# A nanobody against O67189, replacement by replacement

A phenylalanine sat in a helix near the start of our target, UniProt O67189, offering a flat, oily ring at a site rich in lysines and glutamates. Everything we follow here, structures and binding effects alike, came from computation rather than measurement.

The target sequence was: METTIFQFQKTFFTKPPKERVFVLHGEEQYLIRTFLSKLKEKYGENYTVLWGDEISEEEFYTALSETSIFGGSKEKAVVIYNFGDFLKKLGRKKKEKERLIKVLRNVKSNYVFIVYDAKLQKQELSSEPLKSVASFGGIVVANRLSKERIKQLVLKKFKEKGINVENDALEYLLQLTGYNLMELKLEVEKLIDYASEKKILTLDEVKRVAFSVSENVNVFEFVDLLLLKDYEKALKVLDSLISFGIHPLQIMKILSSYALKLYTLKRLEEKGEDLNKAMESVGIKNNFLKMKFKSYLKANSKEDLKNLILSLQRIDAFSKLYFQDTVQLLRDFLTSRLEREVVKNTSHGG

The starting nanobody was: QVQLQESGGGLVQPGGSLRLSCAASGFTFSSYEMSWVRQAPGEGREWVSLISKSGGETYYADSVKGRFTIARDNVKNTLYLLMDSLKSDDTAVYYCAREMMDWDFTSYWDHWGQGTQVTVSS

Predicted complex (target, then binder):
Amino acid sequence: METTIFQFQKTFFTKPPKERVFVLHGEEQYLIRTFLSKLKEKYGENYTVLWGDEISEEEFYTALSETSIFGGSKEKAVVIYNFGDFLKKLGRKKKEKERLIKVLRNVKSNYVFIVYDAKLQKQELSSEPLKSVASFGGIVVANRLSKERIKQLVLKKFKEKGINVENDALEYLLQLTGYNLMELKLEVEKLIDYASEKKILTLDEVKRVAFSVSENVNVFEFVDLLLLKDYEKALKVLDSLISFGIHPLQIMKILSSYALKLYTLKRLEEKGEDLNKAMESVGIKNNFLKMKFKSYLKANSKEDLKNLILSLQRIDAFSKLYFQDTVQLLRDFLTSRLEREVVKNTSHGG
Amino acid sequence: QVQLQESGGGLVQPGGSLRLSCAASGFTFSSYEMSWVRQAPGEGREWVSLISKSGGETYYADSVKGRFTIARDNVKNTLYLLMDSLKSDDTAVYYCAREMMDWDFTSYWDHWGQGTQVTVSS
């Protein structure tokens, strides 16, 4: 079947479908995240996440067939990220693809959600294994909401709070956020708090209060400052990100991804590989990003990057095993790095 | 006050056609997506079709795709469902429902009509 995320969400949680395997893709990733959050609430301990870049073929097939005894329910929700990376591990072998399709077709007890971080092209959807999934399962698209729907949602939210928003102020806010739903939600909530007594929002007030994070500039600004070793500014940007409600796992994911790519690039340079081709091999194709990564490589030795990766792994482990605050662990890391730079500069000067 | 009034239901033979209408009042009809939802005897409510605010985008449940057509007239504030090739399984009360979206971007139906009975029997 083919459907939208909105229609799928209504039917899945009210009258579960016969199909057991679904592909989720689309431009409006926040809608997919919202669906998965509800799925996690429904399934609790029976909600399982698989990372296709980390899991073996045998572990993957075991997770698809395994049932849970917790909570008296035998069915699980199995969510698969990075499925493209899993397919790469299978390689070009037709037999292995046919086995994968057979296993997916025969899922009986569980629900399986293959999650993509972008909208798939028609060619990708017409290729195996997704072509077969479309026949025995479902393809669910999260298309970008129309600008009109987003505008009406925002107007409704302000109206619910009794706030009169000038039309030019509203249009400015929508343009500022680029109609990005997550960023828009954050900025609207700030503006509501700002206007709670006045009940009026003008263009000048929106310009003063709203700040653009619509292109994820602040998260990438934090990562940029950290990788260029400007730890003082990085700490200030981190505080700003957290106060605006940016999830610390998003910060950790981007920073870890960049650190791993940089370490790989150092190894490829040592082997004599062309840097431009090496960057493309780790997914850096944009000329602006290539320029930034060249700056990061210049600022960091291979040992610097190894130590960064180990520190990030330690932060992630302590967050998970000891339930420690990821934000405080990041602050402590940055403060430690800043103190080392101060000591280094002081002893150099004398 | 939001009001939705369905009409056009009735008794029809298998393979027949019906056109349902929904008159909307008490709100800016053109600002909302609209759905048809049906409820067969002894069953829960089943979503049938959705239409965008402008009418430019339409979506259908698999059970009705190719047989039913949703349309809207934003001048007359009226929602339509053209039902062709009707089957006994289409027997239900059909509701016109207003689509809403909460601040968490989850859609739901906040207002319903009284419904119109569609019966498909020989």

Numbering ran sequentially along each chain, without an antibody scheme. The starting design, our first lead, had no reliably modelled position on the target.

## Step 1: W103R+W109D

We began in the binder's CDR3 loop, where W103R+W109D was predicted to be harmful. Two large aromatic side chains became charged ones, perhaps removing surface suited to burial. Neither design could be placed reliably, so contacts offered no explanation. The start remained the current lead.

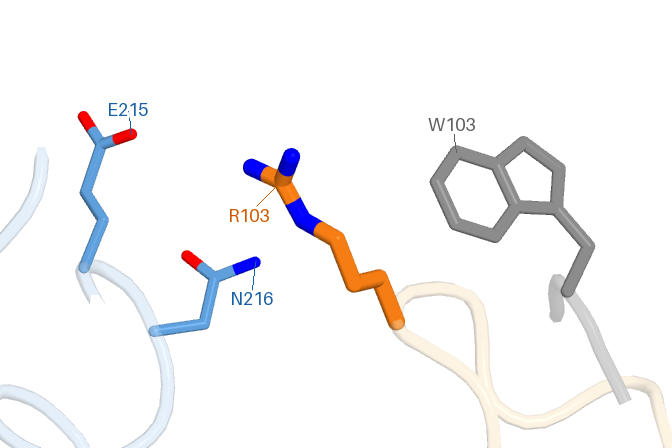
W103R near target E215 and N216, with the old binder laid onto the new pose, the old side chain gray, the new one orange and target residues blue. Here and below, any dashes link polar atoms that lie close in one sampled model; only those that persist from model to model count as bonds in the text.

## Step 2: F105V+S107T

With F105V+S107T, also in CDR3, predicted binding was weaker. A ring gave way to a smaller branched group, and serine gained a methyl. The placement stayed uncertain, leaving the cause open, and the pair was dropped.

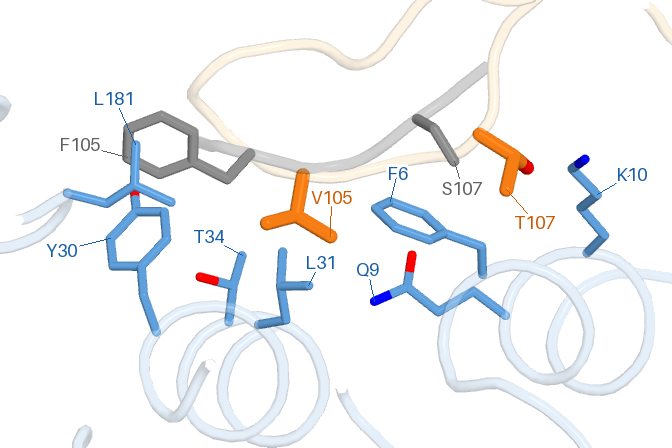
F105V+S107T, with target residues including F6, K10, Y30 and L31.

## Step 3: M101F+S107D

M101F+S107D was inferior by the score. It gave CDR3 a ring in place of flexible methionine, along with a negative charge. Again there were no trustworthy contacts to read, and the starting design stayed.

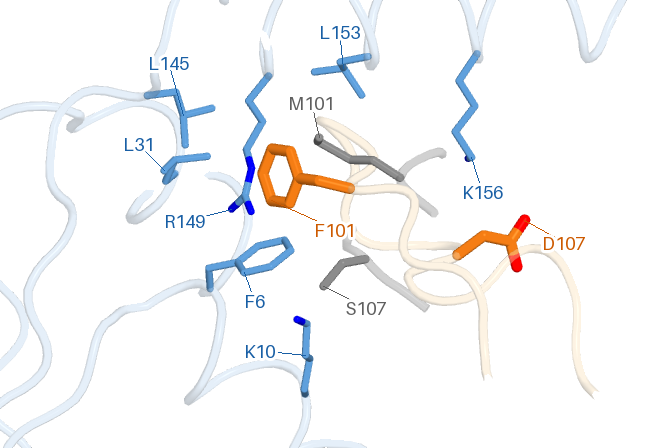
M101F+S107D, with target residues including F6, K10, L145 and L153.

## Step 4: M101W+S107A

At the same positions, M101W+S107A made the modelled interaction stronger and became the current lead. We now had a well-defined complex to inspect. Binder W101 lay against target F6, L145, R149 and L153, while its backbone hydrogen-bonded to K156. Binder A107 only grazed target K10.

A broad indole ring plausibly suited that largely oily patch. But the replacements arrived together, so neither could take the credit alone.

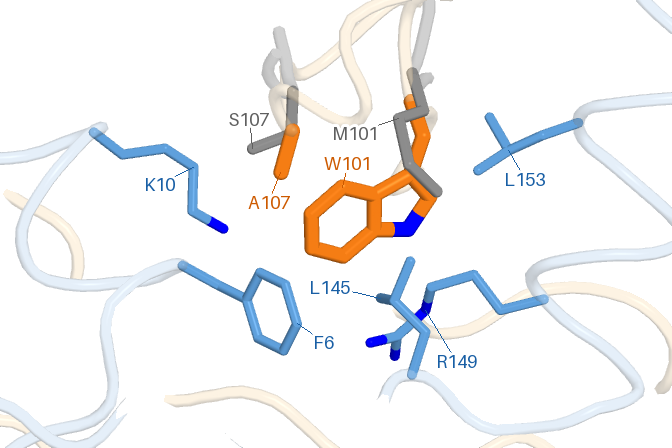
M101W+S107A, with target F6, K10, L145, R149 and L153.

## Step 5: L50D+A107Y

L50D+A107Y was predicted to be harmless, with no real advantage. In CDR2, binder L50 had brushed target Q7, whereas D50 formed a salt bridge with target K10. Binder Y107 rested against target Q9 and K10 and hydrogen-bonded to the K10 backbone, far more contact than alanine had made.

Elsewhere, binder W103 lost its hydrogen bond to target E189, and binder W101 left target L153. Gains and losses may have cancelled, and the current lead stood.

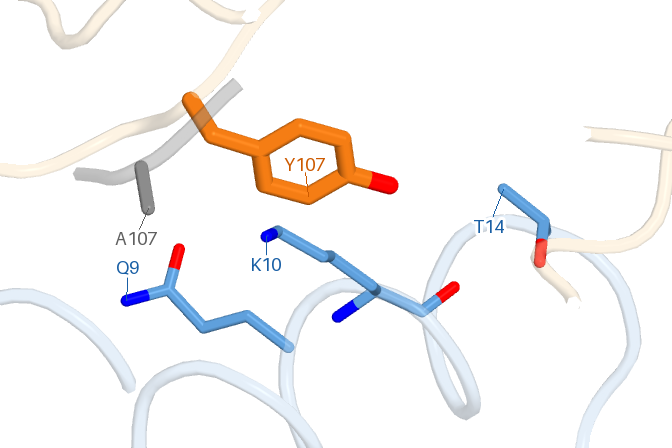
A107Y, with target Q9, K10 and T14.

## Step 6: L50W+W103V

After L50W+W103V, predicted binding was far weaker, and the pair was discarded. Binder W103 had nestled against target V154, K157, K185 and V188, with a hydrogen bond to E189. The variant had no dependable placement at all.

Valine could supply neither tryptophan's broad surface nor its side-chain hydrogen bond. That was a plausible cause, although extra bulk at binder position 50, beside target Q7, may also have mattered.

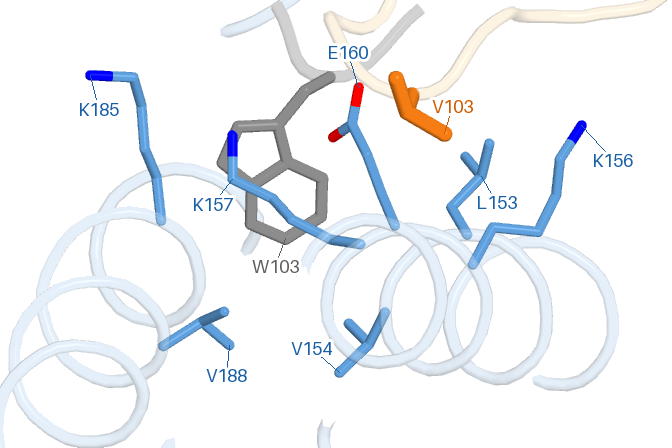
W103V, with target residues including V154, K157, K185 and V188.

## Step 7: L50N+A107D

L50N+A107D came out about level by the score. Binder N50 turned leucine's faint contact with target Q7 into a hydrogen bond, while binder D107 found no lasting partner.

The nanobody shifted, bringing its Y32 onto target Q152 but separating its E33 and W101 from target R149. This looked like an even trade, and it was not carried forward.

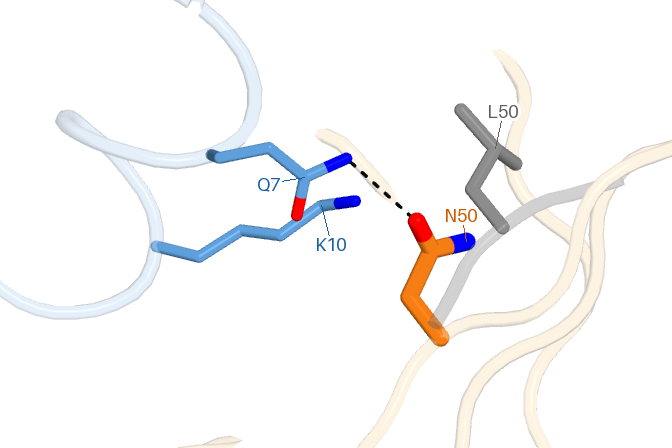
L50N, with target Q7 and K10.

## Step 8: W101M+Y108A

The modelled interaction got weaker with W101M+Y108A. The binder gave up both the indole beside target F6 and the tyrosine that had hydrogen-bonded to target K156, and its placement became uncertain again. This fitted a useful role for W101, without separating it from that of Y108. The current lead kept both.

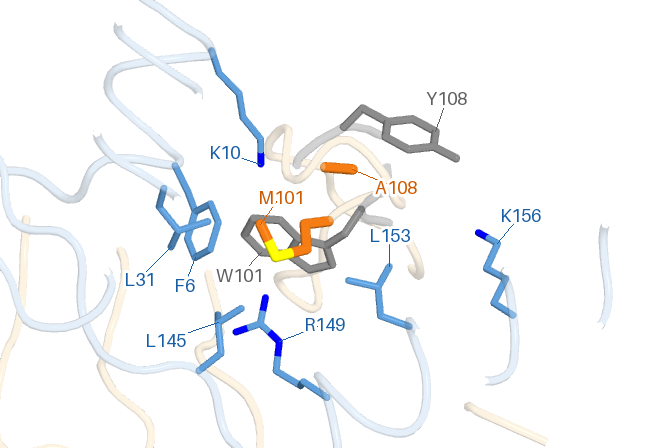
W101M+Y108A, with target residues including F6, L145, L153 and K156.

## Step 9: L50E+K53S

L50E+K53S, both in CDR2, was far superior by the score and became the current lead. Where leucine had skimmed target Q7, binder E50 pressed against target T4 and hydrogen-bonded to it. Binder K53 had lightly touched target E148, R149 and Q152; S53 made no consistent contact.

The nanobody also moved. Its S31 met target S146 and E148, and its Y32 settled on target R149. Meanwhile, its E99 lost a salt bridge to target K10, and its W101 left target R149 and L153.

Why might this pair have differed from those carrying D50 or N50? Glutamate's longer reach may have helped, but so might removing a lysine near target R149. This step could not tell us which.

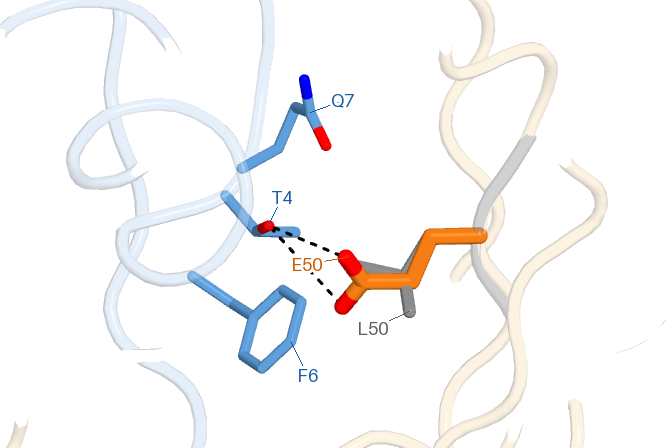
L50E, with target T4, F6 and Q7 and the old binder laid onto the new pose.

## Step 10: Y32V

Y32V, in CDR1, was predicted to be very harmful. The tyrosine had leaned on target R149, while valine held no stable contact. The binder shifted toward target T14 and K15, losing its S31 contacts and the hydrogen bond from its E50 to target T4.

Aromatic rings often sit well against arginine, and this one probably helped hold the binder's orientation. Y32 stayed.

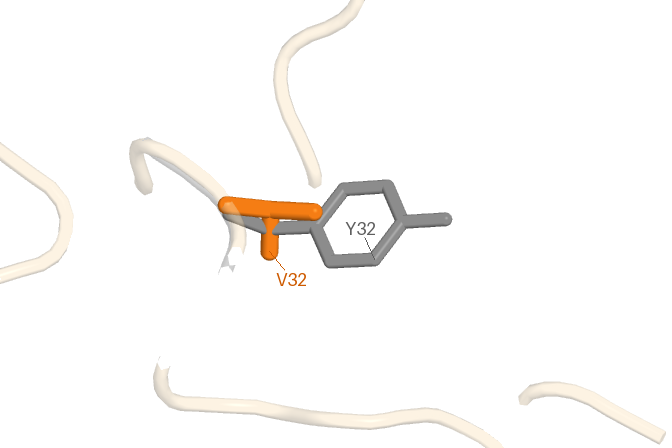
Y32V, with the old binder laid onto the new pose and no target residue close enough to draw.

## Step 11: D104E

With D104E in CDR3, predicted binding was stronger, and this variant became the current lead. Both acids formed a salt bridge with target K185 and a backbone hydrogen bond to target K38. Glutamate also came near target E189, normally an unfavorable meeting of like charges.

So the contacts did not explain the gain. Perhaps the extra methylene allowed a more relaxed salt bridge.

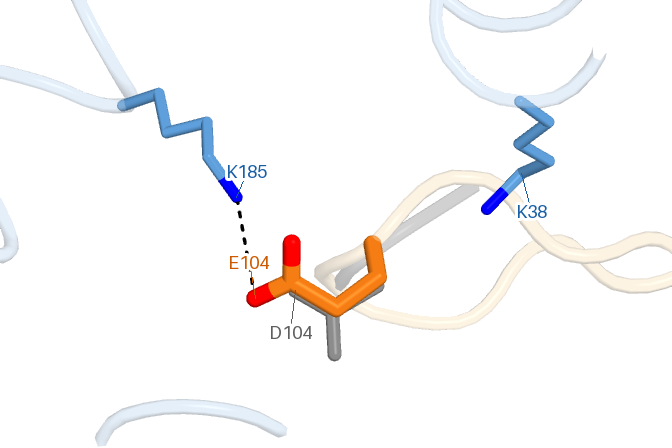
D104E, with target K38 and K185.

## Step 12: S31W+T106E

S31W+T106E left the modelled interaction essentially unchanged. Binder W31 covered target E148 and Q152 but lacked serine's backbone hydrogen bond to target S146. At binder position 106, a hydrogen bond to target K38 became a salt bridge with added packing.

Taking charges out of water has a cost, which may have offset the new pairing. Neither replacement was retained.

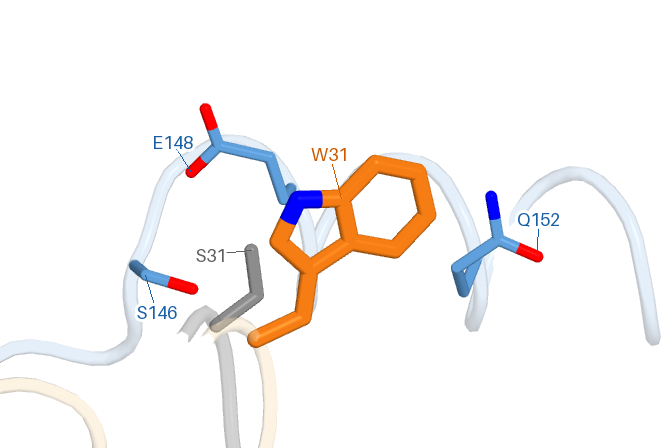
S31W, with target S146, E148 and Q152.

## Step 13: D102I

D102I was far inferior by the score and was set aside. In this CDR3 position, aspartate and isoleucine alike scarcely reached target L153, so direct contact told us little.

The neighbors changed, however. Despite some new contacts, binder W103 and E104 lost their backbone hydrogen bonds to target K185 and K38, respectively, and binder Y59 left target T3. Aspartate may have supported the loop's shape.

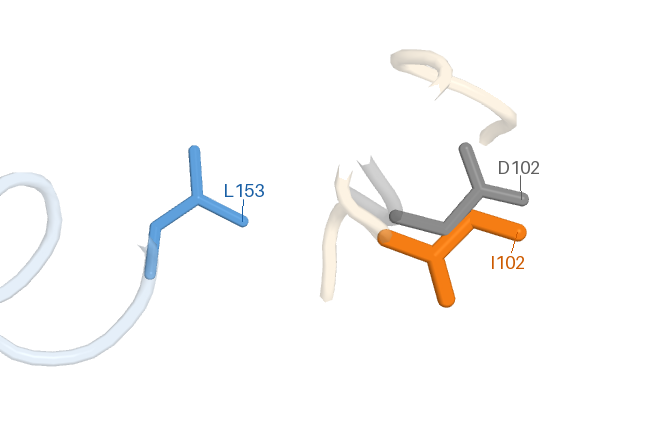
D102I, with target L153.

## Step 14: S31Q+E33V

S31Q+E33V, in CDR1, was predicted to be harmless but did not displace the current lead. Binder Q31 stayed against target E148 without the backbone bond to S146, and V33 lost glutamate's salt bridge to target R149.

Other binder residues may have compensated: Y32 hydrogen-bonded to target R149 and Q152, and M100 moved against that same arginine.

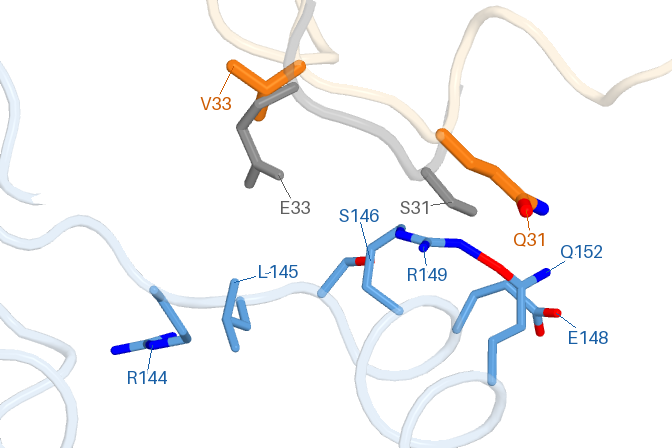
S31Q+E33V, with target residues including S146, E148, R149 and Q152.

## L50E+K53S+M101W+D104E+S107A

The best design overall carried the replacements from steps 4, 9 and 11, and its predicted binding was far stronger than the start's, with a confidently modelled interface.

Its sequence was: QVQLQESGGGLVQPGGSLRLSCAASGFTFSSYEMSWVRQAPGEGREWVSEISSSGGETYYADSVKGRFTIARDNVKNTLYLLMDSLKSDDTAVYYCAREMWDWEFTAYWDHWGQGTQVTVSS

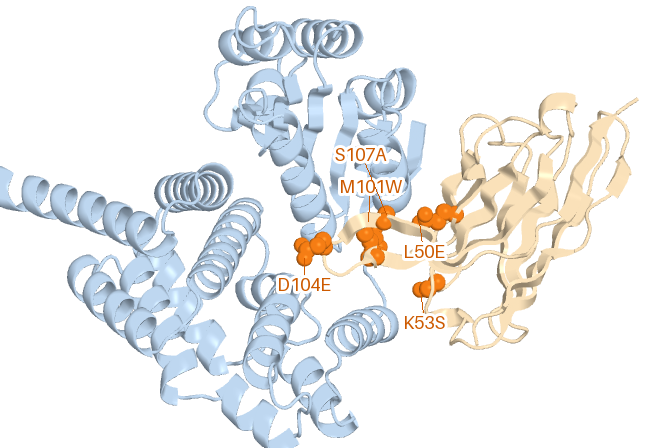
The whole final complex, with the target pale blue, the binder pale orange and side chains that differ from the start as orange spheres.

So what did this target want? The predictions favored an aromatic CDR3. Binder W101 lay on target I5, F6, L31 and L145, binder W103 between target K157 and K185, binder F105 against target Y30, L31 and L181, and binder W109 on target F6 and K10. These rings were only ever changed in paired replacements, so their individual worth remained an inference.

Single replacements gave firmer support to three binder residues: Y32 against target R149, E104 over the shorter aspartate at target K185, and D102 despite its minimal contact. The predictions also favored binder E50, hydrogen-bonded to target T4 and Q7, together with a small S53. Binder positions 31, 33, 106 and 107 tolerated change in some pairings.

What the predictions disfavored was trading those aromatic side chains for small or charged ones, or putting isoleucine at binder position 102. An added salt bridge was no guarantee of stronger predicted binding.